Side-chain swaps in a minibinder against a Siphonobacter lipocalin-like protein

The target was a lipocalin-like domain-containing protein from Siphonobacter. Its site consisted mostly of loops, with a stretch of strand and one helical leucine.

Target sequence: MKKSLMLLALSAAFIFGCKKDDDNTNDGGTNNTKAALIKTWQSQSVVAYDVNSVIKQLPIYARGGSANLYDFGSFSVTFKSDGTFQRNDLDGANTTGTWALASDNKTITMTSTSGAVLKYSAESVTDKTATFKYILNVKNPTGIDAQIIDKAKSLGSPVQDGAYLNLVVTPK

Starting minibinder, 78 residues: SSESSKELIKAILERLEELLPKIAEMRRENVGNEDILKFMSDTMNEIFEEIRPNPEGPKLIVIIIKVFSKILEELESQ

Here is the predicted structure of the unmutated complex.
């Protein structure tokens, strides 16, 4: 079947072209993670961990959920290739500044135009999803930290030092 | 199904009701507070794993957290 062979050859040429482009972009691990980060991320789910000695996990938000403790639907973060970021926080704050990924391919540091520093640990990053770990500032909470701590307290759940959020995010 | 979800909710609520009697039993048996706290955290994780696949499970999160937080408060007040 000469038509079937020509279709297979055409398909192989397209597949080979894609693979060749990947080979030509042989980036180190840092480059691959950094490139995958460069997009606008929105929250898919948020869970607090190590809230206290008994409350080891506290589900807060799932996109499309009907019984979320708090609505993270407006949260987003954009990492740009020019080294700038934009972030819409839970408290409604819009923050801009510069970002960097450390050589460990995990530590994301955002420095706002006012000089405020915020860090995520990128626990996983793909083109389709990421998980950012954020350690709550329990000692002097402001913004998102205060919102989460106040919500947990309203349920009778005190928040201990070392409590953290896992933010599962997807492209917007 | 709705009937399957109602059975899960009922089972979880019954399990929550048995927590205080169980903890009182553990105290009568001289189980230390650290072991009681581990029992509580393990039990909560088990409950969350049971409700995770159920679309009605998120409705239980608030009451689960309130029950465990109340028990923790009682333990720490002693």

At the start, binder helices 2 and 3 lay against target N52, V54 to P59, L155 and G156. All structures and changes in binding were computed, not measured. Each mutant was made from, and compared with, the best design so far, called the template.

Mutant 1. Per the model, binding after M44→I + N45→F + L72→S moved sharply downward. In the template, M44 had rested against target I55, N45 had hydrogen-bonded to target Q57, and L72 had met target N52 and V54. The mutant could not be placed reliably. Phenylalanine cannot make that hydrogen bond and serine offers little nonpolar surface, so either may have contributed.

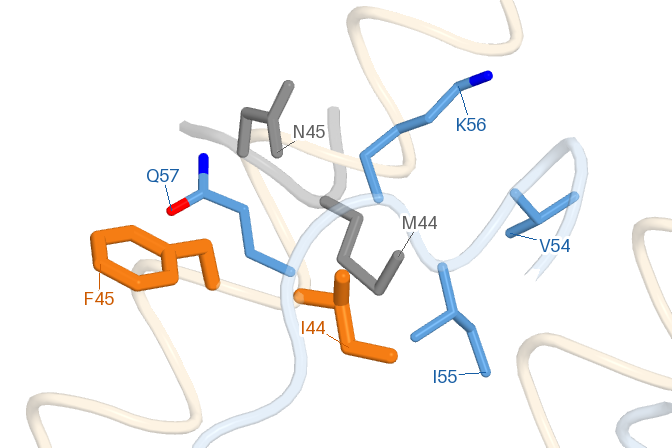
M44→I and N45→F near target V54 to Q57, with old side chains gray, new ones orange and target residues blue. Dashes in these pictures mark polar contacts in a single prediction; a bond that most other predictions lack is treated as absent in the text.

Mutant 2. Under P58→L + I65→F + L72→I, the predicted interface became far weaker. P58 had grazed target A67, I65 had sat among target I55, L58 and L155, and L72 had met target N52 and V54. All three positions stayed nonpolar, but no dependable pose emerged to explain the loss.

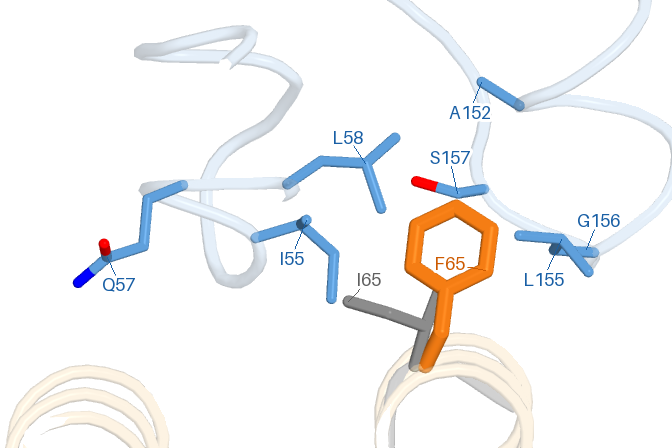
I65→F, laid onto the template's pose, near target I55, L58 and L155.

Mutant 3. Here L37→F + M44→L + S69→T was examined, and modelled binding was greatly diminished. L37 had brushed target S53 and V54, M44 had met target I55, and S69 had lain against target G156. Extra bulk or branching may have fitted these loops poorly, though the new pose was too uncertain to tell.

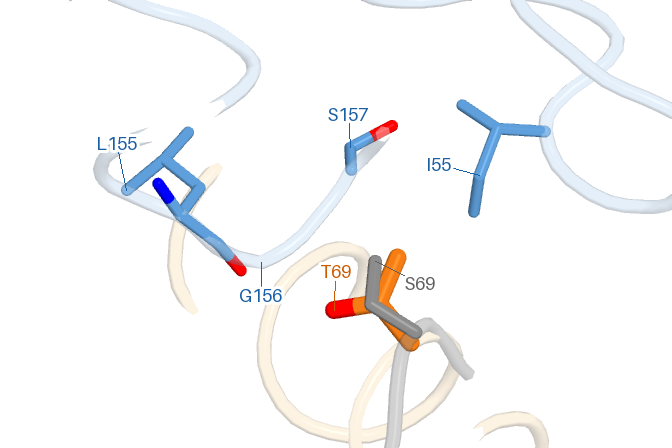
S69→T, laid onto the template's pose, near target L155, G156 and S157.

Mutant 4. Computed binding after F48→D + K59→W + L72→P fell steeply. F48 had covered target Q57 and P59, K59 had skimmed target A67, and L72 had met target N52 and V54. No reliable pose remained. Replacing an interface ring with a charge and putting proline in a helix were both plausible causes.

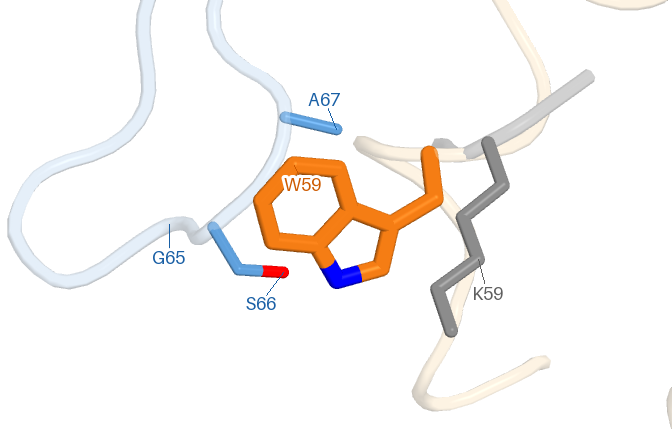
K59→W, laid onto the template's pose, near target G65, S66 and A67.

Mutant 5. Under G57→Y + V62→Y + I65→F, the predicted interface became stronger. G57 had made no steady contact, whereas Y57 hydrogen-bonded to the backbone of target P59 and leaned on target L69. Y62 kept the contact with target L155, and F65 added target S157 to I55, L58 and L155. The pose shifted: F48 reached target I55 and L58 and R52 reached target P59, while S41, M44 and N45 lost their contacts with target K56, I55 and Q57, respectively. The rings probably filled more of the site, though none was tested alone. This became the template.

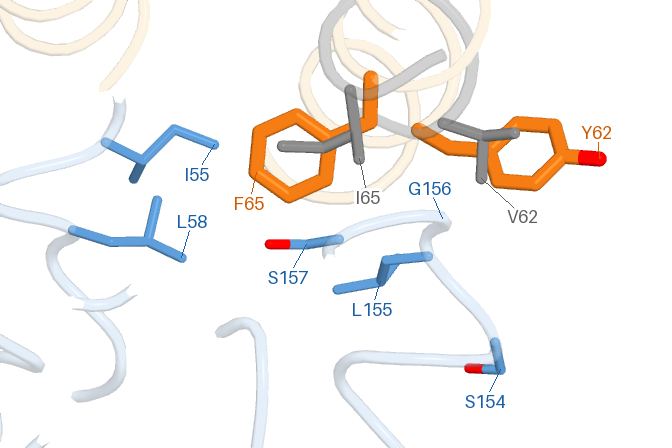
I65→F and V62→Y near target I55, L58, L155 and S157, with the old binder laid onto the new pose.

Mutant 6. The swaps E7→R + P58→L + L72→I greatly diminished predicted binding. Of the three old residues, only P58 had steady contacts in this template, with target A67 and L69. Losing a proline near the start of helix 3 may have mattered, but the mutant gave no trustworthy pose to support that.

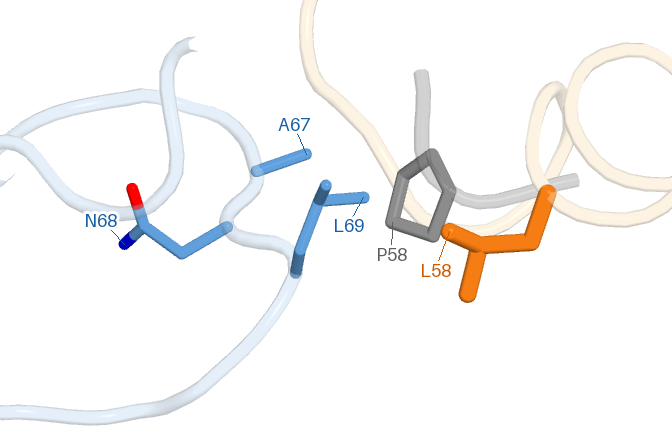
P58→L, laid onto the template's pose, near target A67, N68 and L69.

Mutant 7. Per the model, binding after F48→H + F65→Y + F68→I moved far downward. F48 and F65 had shared target I55 and L58, with F65 also reaching target L155 and S157, and F68 had covered target V54. The new contacts could not be resolved. More polar rings probably suited this hydrophobic patch poorly, since burying an unpartnered polar group is costly.

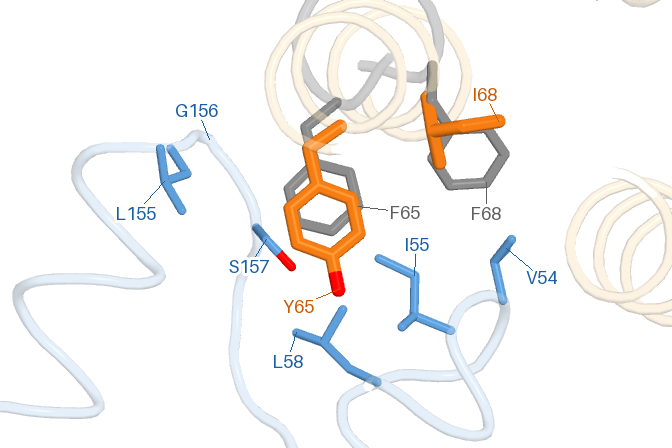
F65→Y and F68→I near target V54, I55, L58 and L155.

Mutant 8. Under R52→K + N54→M + P55→L, the modelled interface became much weaker. R52 had lain against target P59 and hydrogen-bonded to target N68 and the backbone of target A67. Binder loop residues N54 and P55 had only brushed the target around A67. Lysine may have failed to replace arginine's branched set of donors, or the binder loop may have changed shape; the pose was too uncertain to say.

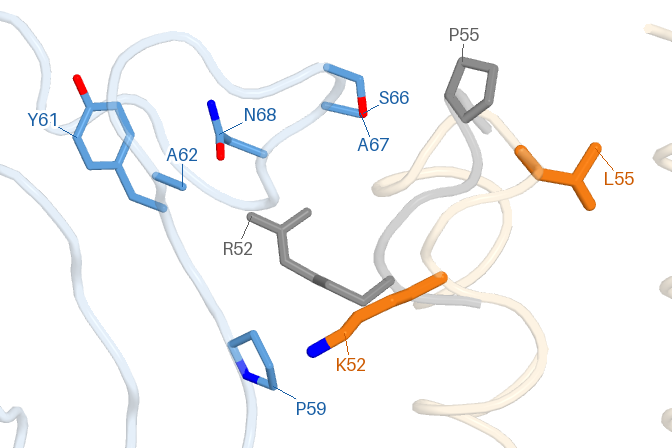
R52→K and P55→L, laid onto the template's pose, near target P59, A67 and N68.

Mutant 9. Here F39→V + M44→Y + P58→L was examined, and predicted binding was enhanced. M44 had only grazed target V54, but Y44 lay against target I55 and hydrogen-bonded to the backbone of target Q57. Binder position 58 traded target A67 and L69 for P59, and position 39 stayed out of steady contact. As the pose shifted, S41 bonded to the backbone of target V54, F48 returned from target I55 and L58 to Q57 and P59, and R52 left target P59. Tyrosine's reach was a plausible, unisolated source of the gain, and P58→L, part of two earlier losses, was tolerated in this company. All three swaps entered the template.

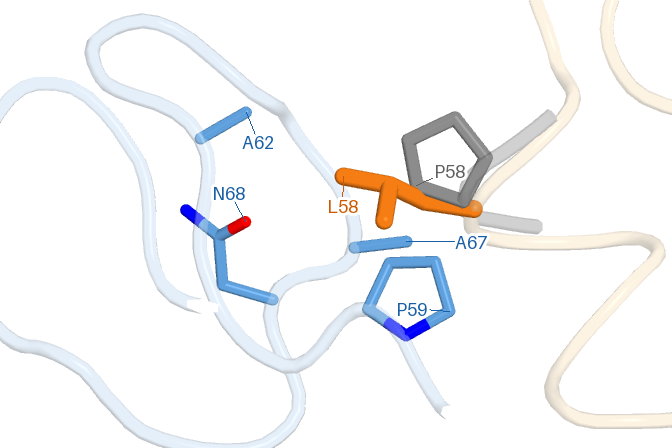
P58→L near target P59, A62, A67 and N68, with the old binder laid onto the new pose.

Mutant 10. Computed binding after L58→Q + S69→N moved sharply upward. Binder L58 had rested on target P59; Q58 instead lay against target A67 and hydrogen-bonded to target N68 and the backbone of target S66 and A67. N69 kept serine's contacts with target G156 and S157 and added hydrogen bonds to target N52 and S157. S41 exchanged its bond to target V54 for contact with target K56. Amides both donate and accept hydrogen bonds, which likely suited the exposed polar groups of these loops. This became the template.

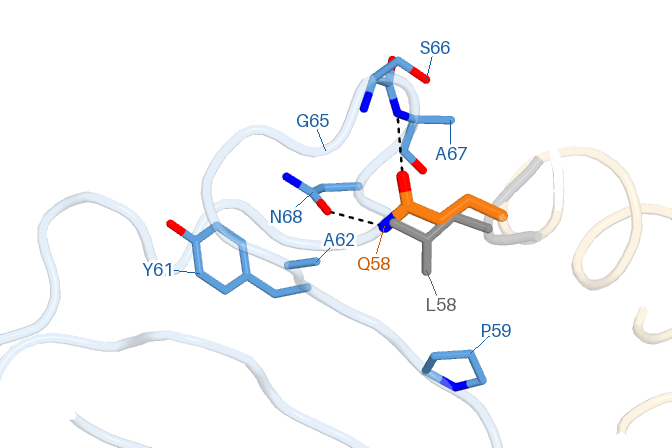
L58→Q near target P59, S66, A67 and N68.

Mutant 11. Under S5→T + K59→A + N69→S, the predicted interface became weaker. S69 touched target G156 but lacked asparagine's bonds to target N52 and S157. A59 scarcely reached target A67, where K59 had rested, and Q58 lost its bond to that residue's backbone. Position 5 made no steady contact, so the two shortened side chains were the likelier causes.

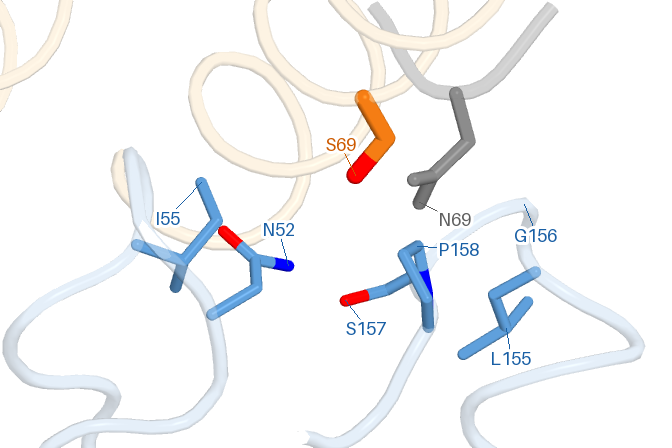
N69→S near target N52, G156 and S157.

Mutant 12. The swaps I23→A + Q58→L + N69→S greatly diminished modelled binding. Binder L58 fell back onto target P59 and S69 stayed against target G156 and S157, both without the amides' hydrogen bonds. The pose shifted, parting L37, S41 and F68 from target S53, K56 and V54, respectively. This supported the amides' importance, although I23→A, away from the interface, could have loosened the fold.

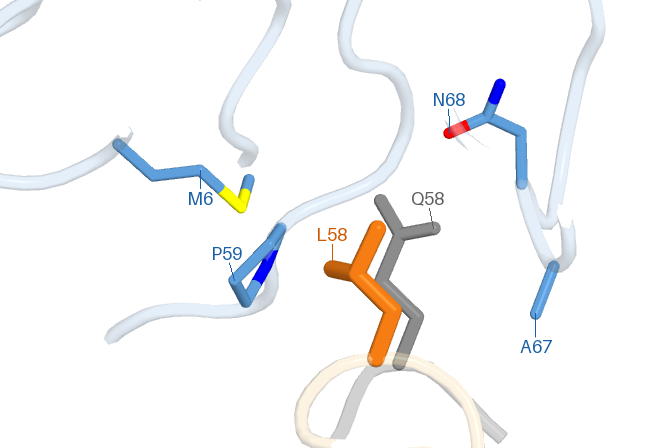
Q58→L near target P59, A67 and N68, with the old binder laid onto the new pose.

Mutant 13. Per the model, binding after Q58→L + F68→V dropped steeply. Leucine again gave up the bonds to target S66, A67 and N68 for contact with target P59. V68 kept target V54 and added I55, and S41 bonded to the backbone of target V54, but N69 lost its bond to target S157. The added contacts apparently could not offset the polar ones lost.

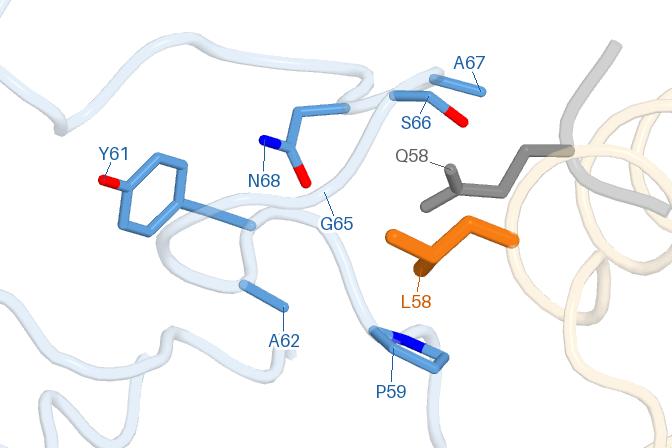
Q58→L near target P59, S66, A67 and N68.

Mutant 14. Under K38→E + I61→S + L72→I, the computed interface became far weaker. Position 38 made no steady contact, S61 still met target P59 with a smaller side chain, and I72 kept target V54 but lost P158. N69 traded its bond to target N52 for one to the backbone of target L155, and Q58 lost its bond to target S66. L37 and S41 also rearranged around target V54. Reduced nonpolar packing may have unsettled both amides.

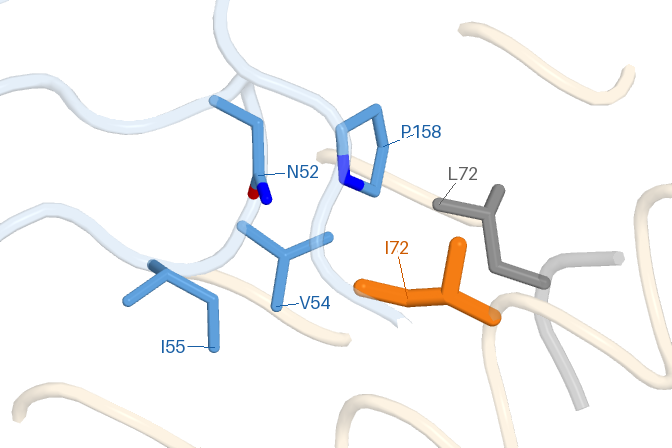
L72→I near target N52, V54 and P158.

Mutant 15. Here Q58→L + I61→S was examined, and predicted binding was diminished. This time leucine lay against target Y61, A62, A67 and N68, while S61 kept isoleucine's contact with target P59. Covering the loop seemed no substitute for hydrogen-bonding to it, though serine's smaller surface could have shared the blame.

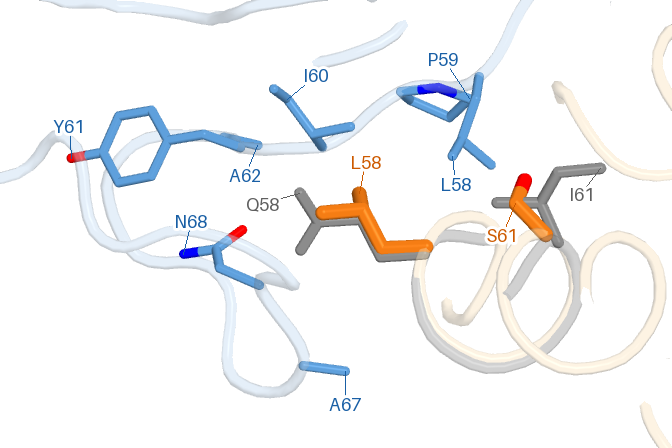
Q58→L and I61→S near target P59, Y61, A62, A67 and N68, with the old binder laid onto the new pose.

Mutant 16. Modelled binding after L37→V + S41→Q + F65→M moved far downward. V37 still met target S53, and Q41 kept target V54 and K56 while adding a bond to the backbone of target S53. M65 held target I55, L58 and L155 but lost S157, and Q58 lost its bond to target S66. Flexible methionine probably filled the patch less well than the ring, and the new hydrogen bond did not rescue the mutant.

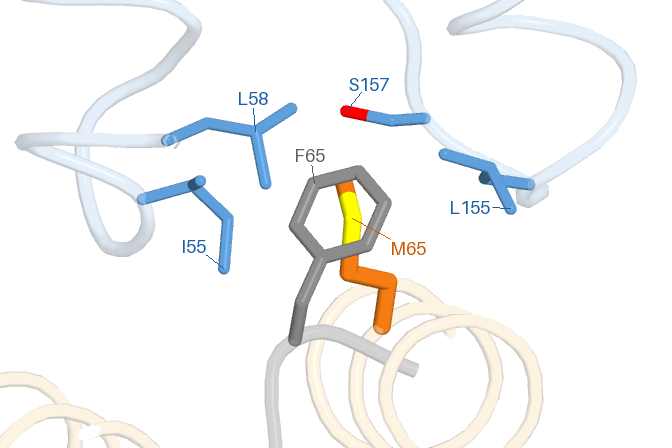
F65→M near target I55, L58, L155 and S157.

Mutant 17. Under R27→M + N69→S + L72→I, the predicted interface became much weaker. Position 27 had no steady contact, and I72 retained target V54 and P158. S69 stayed against target G156 and S157 but lacked the bonds to target N52 and S157, the likeliest cost. Elsewhere, Y62 bonded to the backbone of target A67, L37 moved from target S53 to V54, and S41 left target K56.

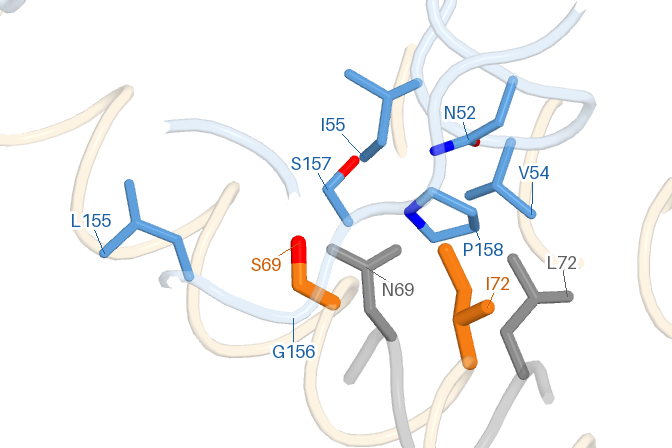
N69→S and L72→I near target N52, V54, S157 and P158.

Mutant 18. The swaps K59→A + N69→S greatly diminished computed binding. Again the bonds to target N52 and S157 disappeared, and A59 only skimmed target A67. Y62 gained contact with target A67, while S41 left target K56. This suggested that the pair sufficed for the loss in mutant 11, though the contacts did not clearly explain the larger drop here.

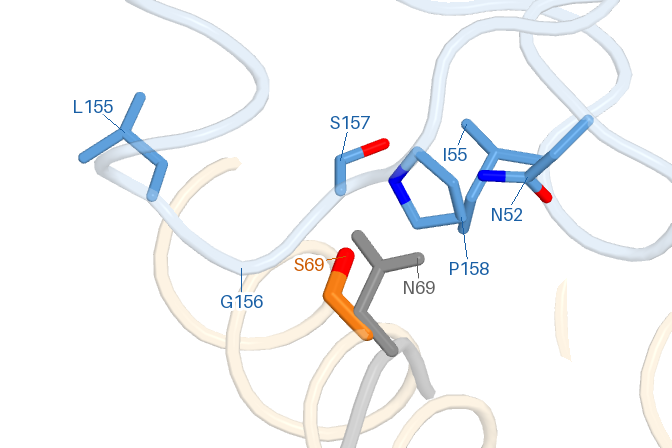
N69→S near target N52, G156 and S157.

The best design was mutant 10, predicted to bind far better than the start, with a confidently modelled interface. It carried F39→V + M44→Y + G57→Y + P58→Q + V62→Y + I65→F + S69→N.

Final sequence: SSESSKELIKAILERLEELLPKIAEMRRENVGNEDILKVMSDTYNEIFEEIRPNPEYQKLIYIIFKVFNKILEELESQ

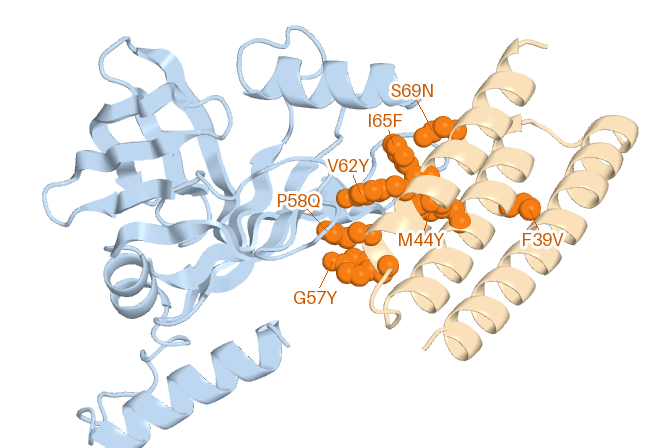
The final complex, with the target pale blue, the binder pale orange and side chains that differ from the start as orange spheres.

For this target, the predictions favored a hydrophobic, largely aromatic centre. Binder F65 sat among target I55, L58 and L155, and Y44 combined packing against target I55 with a bond to the backbone of target Q57. Binder F48, Y57 and I61 surrounded target P59, binder M40, F68 and L72 covered target V54, and Y62 ended up against target L69.

On either side of that centre, they favored amides: Q58 for the target's S66 to N68 loop, and N69 to bridge target N52 and S157. They disfavored mutants that replaced these amides with leucine and serine, put more polar residues at binder positions 48, 61 or 65, shrank K59, F65 or F68, or replaced L72. Because the swaps always came in groups, each single-position preference remained an inference.